# Editing a helical minibinder against an Acidimicrobiia cytidine deaminase

This site on a cytidine deaminase from Acidimicrobiia is mostly loop, with aromatic and aliphatic side chains lying among exposed backbone groups. A binder has to cover the greasy parts without stranding polar atoms that would otherwise hydrogen-bond to water. All structures and binding outcomes here are computational estimates, and none has been measured.

The target sequence: MNIDVAIERAVELATAARSDSYAPYSGFNMGAGLVGMNGEEIRGVLIENVSLGLAMCSERVALFTAVVEKVRPRVLALCSKRTGTDLTYPCGACLQVALEIGGPELTIVAVDPDGDRQVVSLDSLLPEGPHRKSPNSTE

The starting 87-residue minibinder: GRLRESIRRLYEEAERFGAHEQIVLGTFLKLFEEAASREDARRRLREFARHNPGYGRSLSREVQRLMLEFVRRNGFDADEFERRFIQ

Co-folded model of the target and the binder:
């Protein structure tokens, strides 16, 4: 599958899933679309809880499902309304889960409900940390 | 009334924060929006804090301040809320 086709499928999945969010407390809808290395398609939605720490973001639902279904993630799209002018990217905790399950080359797509998007690699979103490989890595 | 106006204003303020903060503030505001009475709102606020002990420390000081000011301005127990939710 061409990467551009995988991105479009992931975006379509995320956008369609968004309205299925379980967000009775905030009303903030979020959907995720994951496309695997063999073209597998997995959805995720925001699942809220009255105890805020138990809420599960849409991208983690999709990533955990990929583990259960033995799917190797290739593209992960997140669809949510913008905050101000900014697209919504996975938070730091969700980025760490994405790294664990999908690896640094996973393609991340932030998309708004109108289809405007930004495509980046997971590695480009990671903060400089103790697990960086080469001490001479720069930029 | 005063509470409804406070709710509307804080929803407007929430728009300038990221998705996480909007979710938290929206959840908080729905306690009051959906309350059948002031006493029901007070009860819902106490339960929210009980279910989320210390969670407020993970929020920016600005969001913490906005929540405390909302609670205080609308006649709810801000000291108890701060103690349970933030501390």

The binder meets target residues P24 to F28 mainly through its second helix, and target V50 to G53 through its third helix and the following loop. Each round makes one edit to the working design, meaning the best sequence so far, and is compared with it.

## Round 1: K30->V

Predicted affinity falls with K30->V. Binder K30, on the second helix, hydrogen-bonds to the backbone of target P24 and lies against target Y25. Valine is shorter and has no side-chain donor, which may explain the drop, though its complex cannot be modelled reliably.

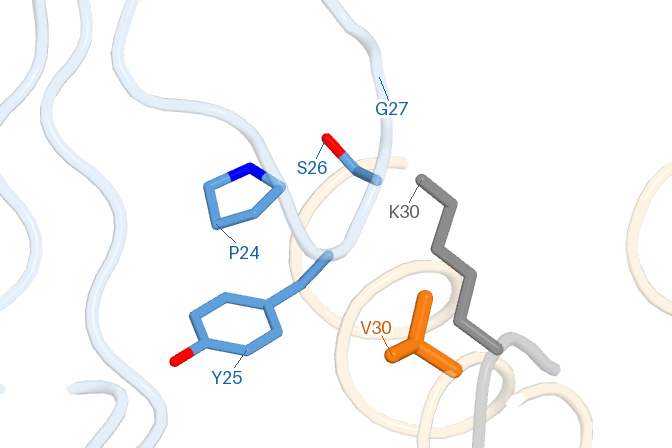
K30->V near target P24, Y25 and S26, with the old side chain gray, the new one orange and target residues blue. Here and below, any dashes link polar atoms that lie close in one sampled model; some don't hold up in repeat predictions, and the text doesn't count them.

## Round 2: N52->T

The calculation strongly disfavors N52->T. In the loop after the third helix, binder N52 hydrogen-bonds to the backbone of target V50 and L52 and touches the latter residue. Threonine is polar too, but its hydroxyl probably cannot reproduce the amide's reach and geometry. No dependable pose emerges to confirm this.

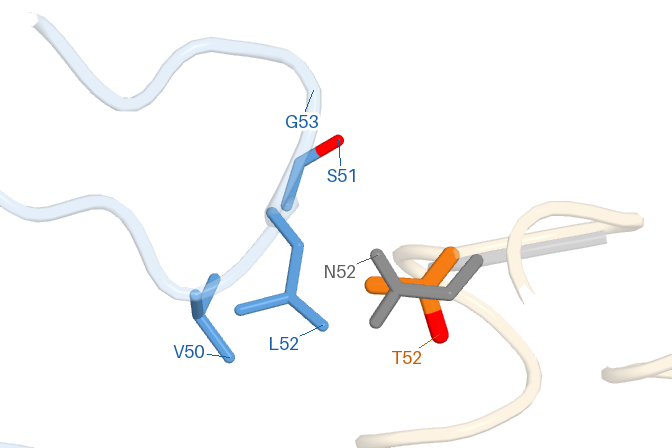
N52->T beside target V50, S51, L52 and G53.

## Round 3: Y55->K

Y55->K lowers predicted affinity. The binder's loop tyrosine covers target L52 and G53, a nonpolar spot that would offer little to a charged amine. That mismatch is only an inference, since the lysine variant's placement is uncertain.

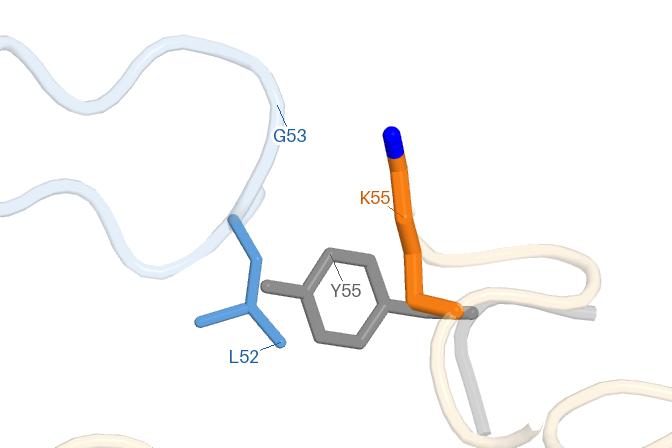
Y55->K next to target L52 and G53.

## Round 4: F48->I

F48->I is disfavored by the calculation. Binder F48 reaches from the third helix to target L52. Isoleucine keeps the hydrophobic character but is smaller, so it may fall short or support the helix less well. The model is too uncertain to say which.

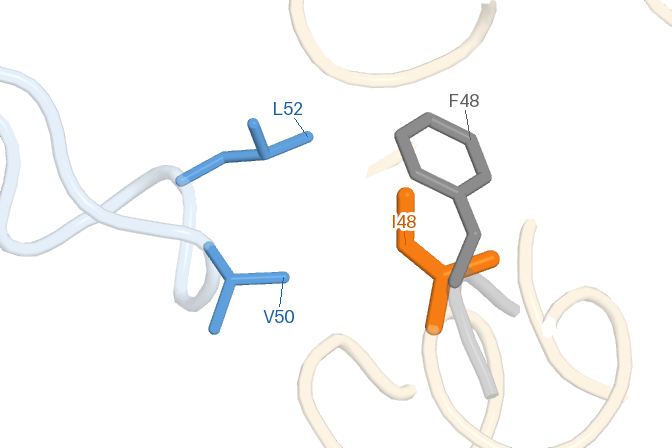
F48->I near target V50 and L52.

## Round 5: Y55->L

With Y55->L, predicted affinity rises. Leucine keeps the tyrosine's contact with target L52 and gives up G53. Read alongside the lysine result, this suggests that a compact, nonpolar side chain suits the spot.

Other contacts shift as well. Binder E15 gains a backbone-to-backbone hydrogen bond with target G84, binder I23 reaches target L46, and binder Q22 moves its hydrogen bond from target K81 to the backbone of R82. Binder F48 leaves target L52. The benefit may therefore come partly from a reseating of the binder. L55 joins the working design.

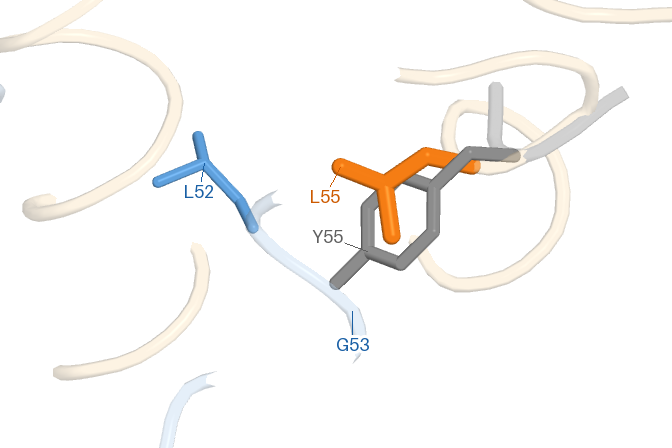
Y55->L beside target L52 and G53.

## Round 6: I23->M

Predicted affinity drops on making I23->M. Binder I23, on the second helix, sits among target S26, F28 and L46. Methionine keeps S26 but trades the two hydrophobic partners for target E48 and A55, apparently a poor exchange in this design.

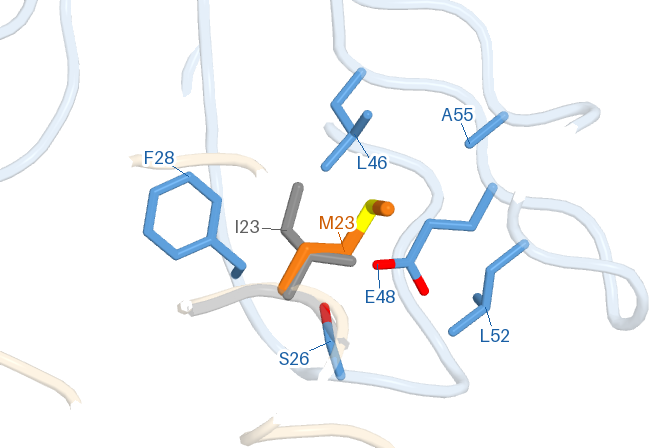
I23->M among target S26, F28, L46, E48 and A55.

## Round 7: R16->D

The calculation disfavors R16->D. At this position on the binder's first helix, both arginine and aspartate only graze target T83 and G84. Meanwhile, binder Q22 switches its hydrogen bond from the target's R82 backbone back to K81. The charge reversal may act indirectly, as the local contacts do not explain the result.

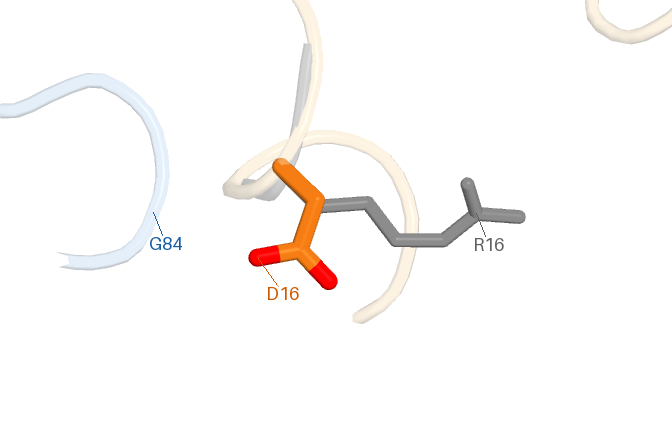
R16->D near target G84.

## Round 8: I23->F

I23->F sends predicted affinity sharply down. A rigid ring may be too bulky for the space isoleucine fills between target S26, F28 and L46, whereas flexible methionine can turn elsewhere. There is no trustworthy pose in which to check for crowding.

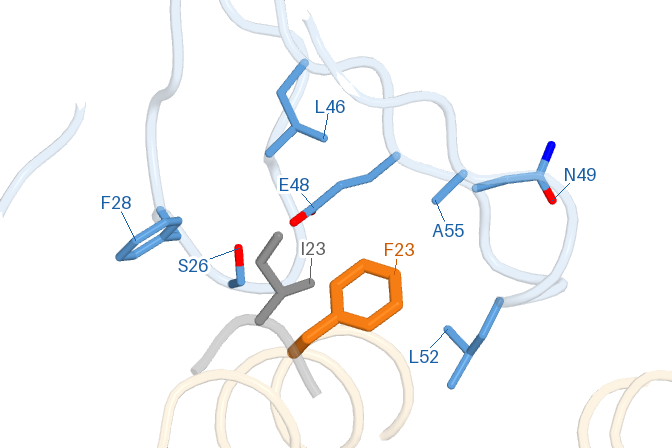
I23->F amid target S26, F28, L46 and their neighbours.

## Round 9: Q22->K

Q22->K is heavily disfavored by the calculation. From the second helix, binder Q22 rests against target F28 and hydrogen-bonds to the backbone of target R82. Lysine replaces a neutral amide with a positive charge near target K81 and R82. Repulsion is plausible, although the variant's binding mode is unresolved.

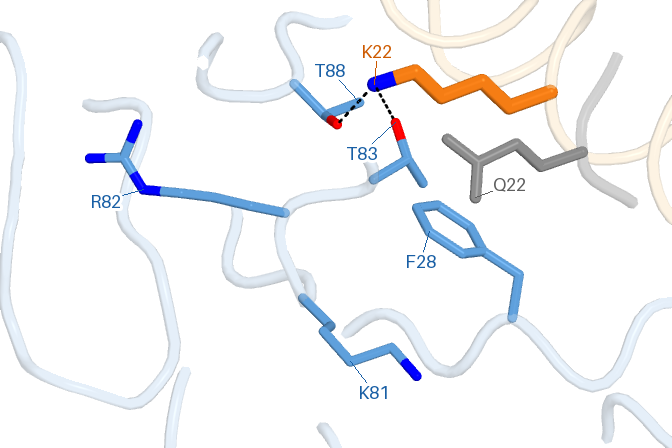
Q22->K near target F28, K81 and R82.

## Round 10: K30->T

Predicted affinity falls steeply with K30->T. Here binder K30 bonds to the target's P24 backbone and touches target S26. Threonine can donate a hydrogen bond, but probably not from so far away, and the prediction fails to place this variant convincingly.

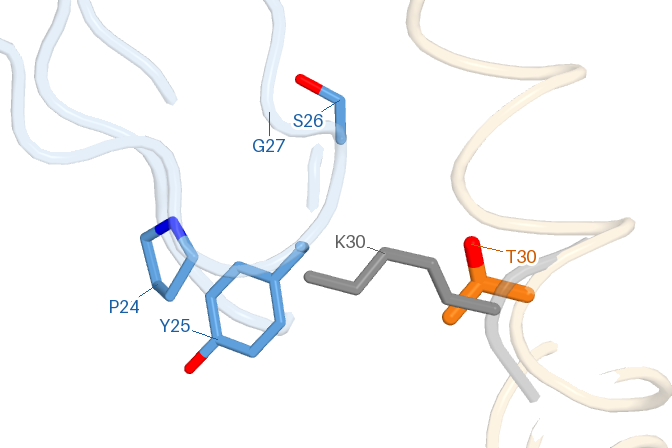
K30->T beside target P24, Y25 and S26.

## Round 11: G26->Y

The calculation favors G26->Y. Binder G26, on the second helix, has no side chain and only brushes target Y25 and S26. Tyrosine lies against target S26 and F28 and hydrogen-bonds to target K81. The ring seems to fill vacant space while its hydroxyl finds a polar partner, and replacing glycine may also steady the helix. The working design now carries Y26 and L55.

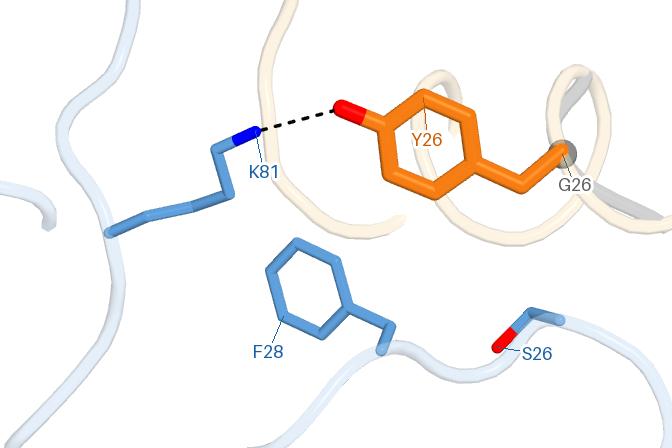
G26->Y with target S26, F28 and K81.

## Round 12: I23->M

On this background, I23->M leaves predicted affinity essentially unchanged. Methionine again reaches target E48 and A55, now abandoning S26 as well as F28 and L46. Binder T27 gains contact with target S26 but loses a hydrogen bond to the target's Y25 backbone.

Perhaps binder Y26, by covering target S26 and F28, makes the loss easier to absorb than in round 6. The working design keeps isoleucine.

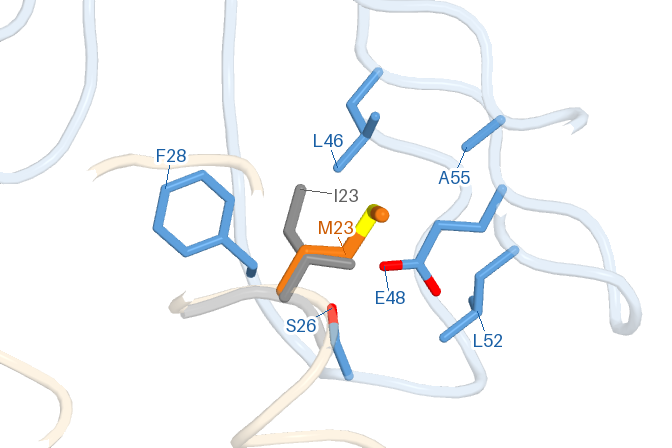
I23->M near target S26, F28, L46, E48 and A55.

## Round 13: T27->L

A large fall in predicted affinity follows T27->L. Binder T27, on the second helix, hydrogen-bonds to the backbone of target Y25 and S26 while nestling against target Y25 and L52. Leucine adds bulk and removes the hydroxyl, and either could be costly, but its modelled position is unreliable.

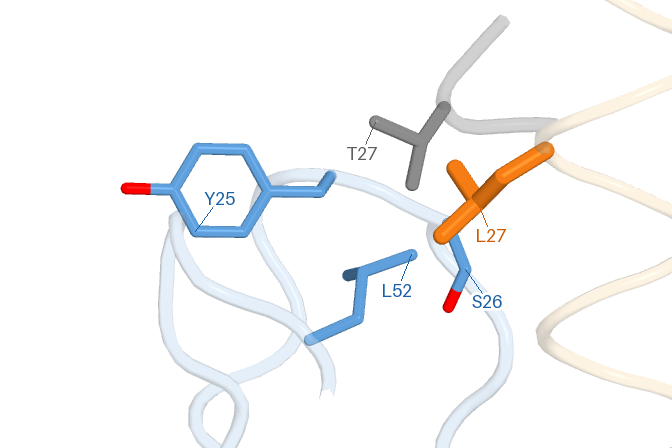
T27->L beside target Y25, S26 and L52.

## Round 14: K30->V

Tried on the current working design, K30->V is strongly disfavored by the calculation. Binder K30 now touches both target Y25 and S26 while bonding to the P24 backbone. Valine again yields no credible complex, so the edits kept since round 1 do not appear to make lysine dispensable.

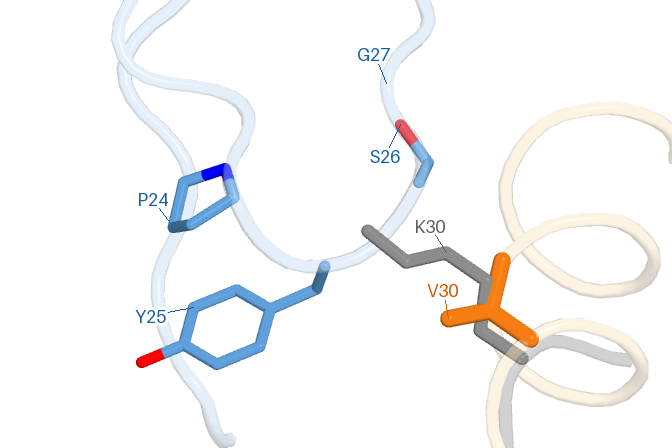
K30->V near target P24, Y25 and S26.

## Round 15: K30->I

Predicted affinity declines with K30->I. Isoleucine stays in touch with target S26 but loses target Y25 and the hydrogen bond to P24. Its extra carbon may explain why it fares less badly than valine. All the replacements tried here are shorter, uncharged and beta-branched, so the roles of reach, charge and helix preference cannot be separated.

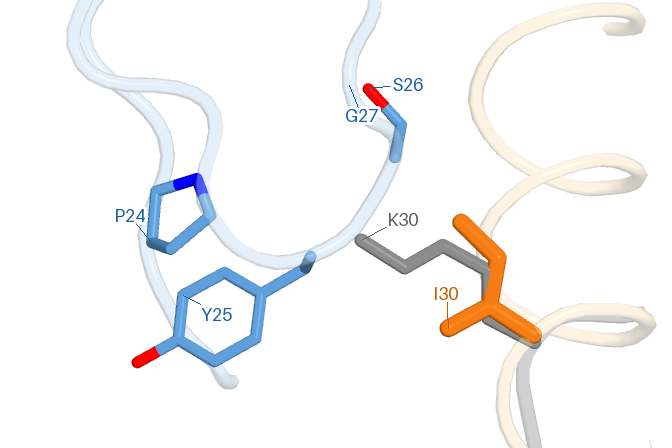
K30->I alongside target P24, Y25 and S26.

## Round 16: T27->Y

T27->Y cuts predicted affinity sharply. Tyrosine touches target Y25, S26, E48 and L52 and hydrogen-bonds to the target's N49 backbone, but threonine's bonds to the Y25 and S26 backbone are gone. Binder I23 also loses target S26 and L46, and binder Q22 swaps target R82 for K81. Together with the leucine result, this suggests that a larger side chain cannot make up for a small, well-placed hydroxyl.

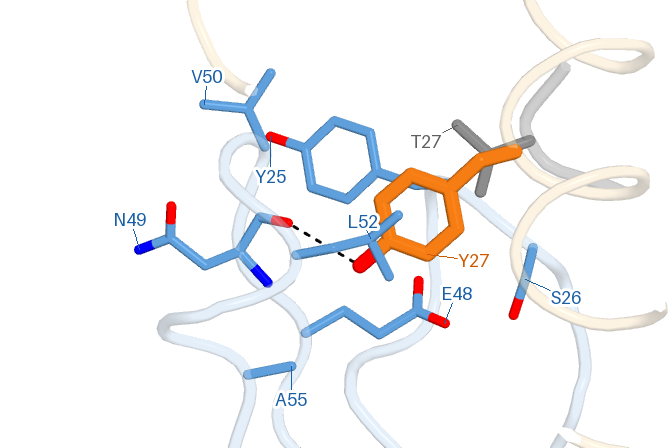
T27->Y among target Y25, S26, E48, N49 and L52.

## The resulting design

The best design overall is G26->Y/Y55->L, with a confidently modelled interface and a predicted affinity far above that of the start.

Its sequence: GRLRESIRRLYEEAERFGAHEQIVLYTFLKLFEEAASREDARRRLREFARHNPGLGRSLSREVQRLMLEFVRRNGFDADEFERRFIQ

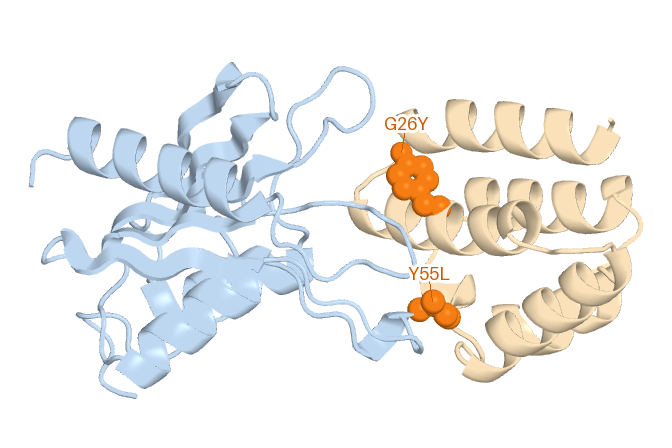
The final complex, with the target pale blue, the binder pale orange and the side chains that differ from the start as orange spheres.

## What this target wants from a binder

The predictions favor polar side chains that reach the target's exposed backbone: binder Q22 for target R82, T27 for Y25 and S26, K30 for P24, and N52 for L52. Around the target's hydrophobic residues, they favor binder I23 against F28 and L46, binder L55 against L52, and binder Y26 covering F28 while bonding to K81. Binder E15, A19 and H51 also contribute contacts but are untested.

The calculation disfavors lysine at binder positions 22 and 55, bulky replacements at 23 and 27, and shorter beta-branched residues at 30, 48 and 52. Aspartate at 16 is disfavored too, while methionine at 23 is at best neutral. Added bulk is favored where it fills open space, as at binder position 26, and disfavored where it displaces hydrogen bonds to the target's backbone.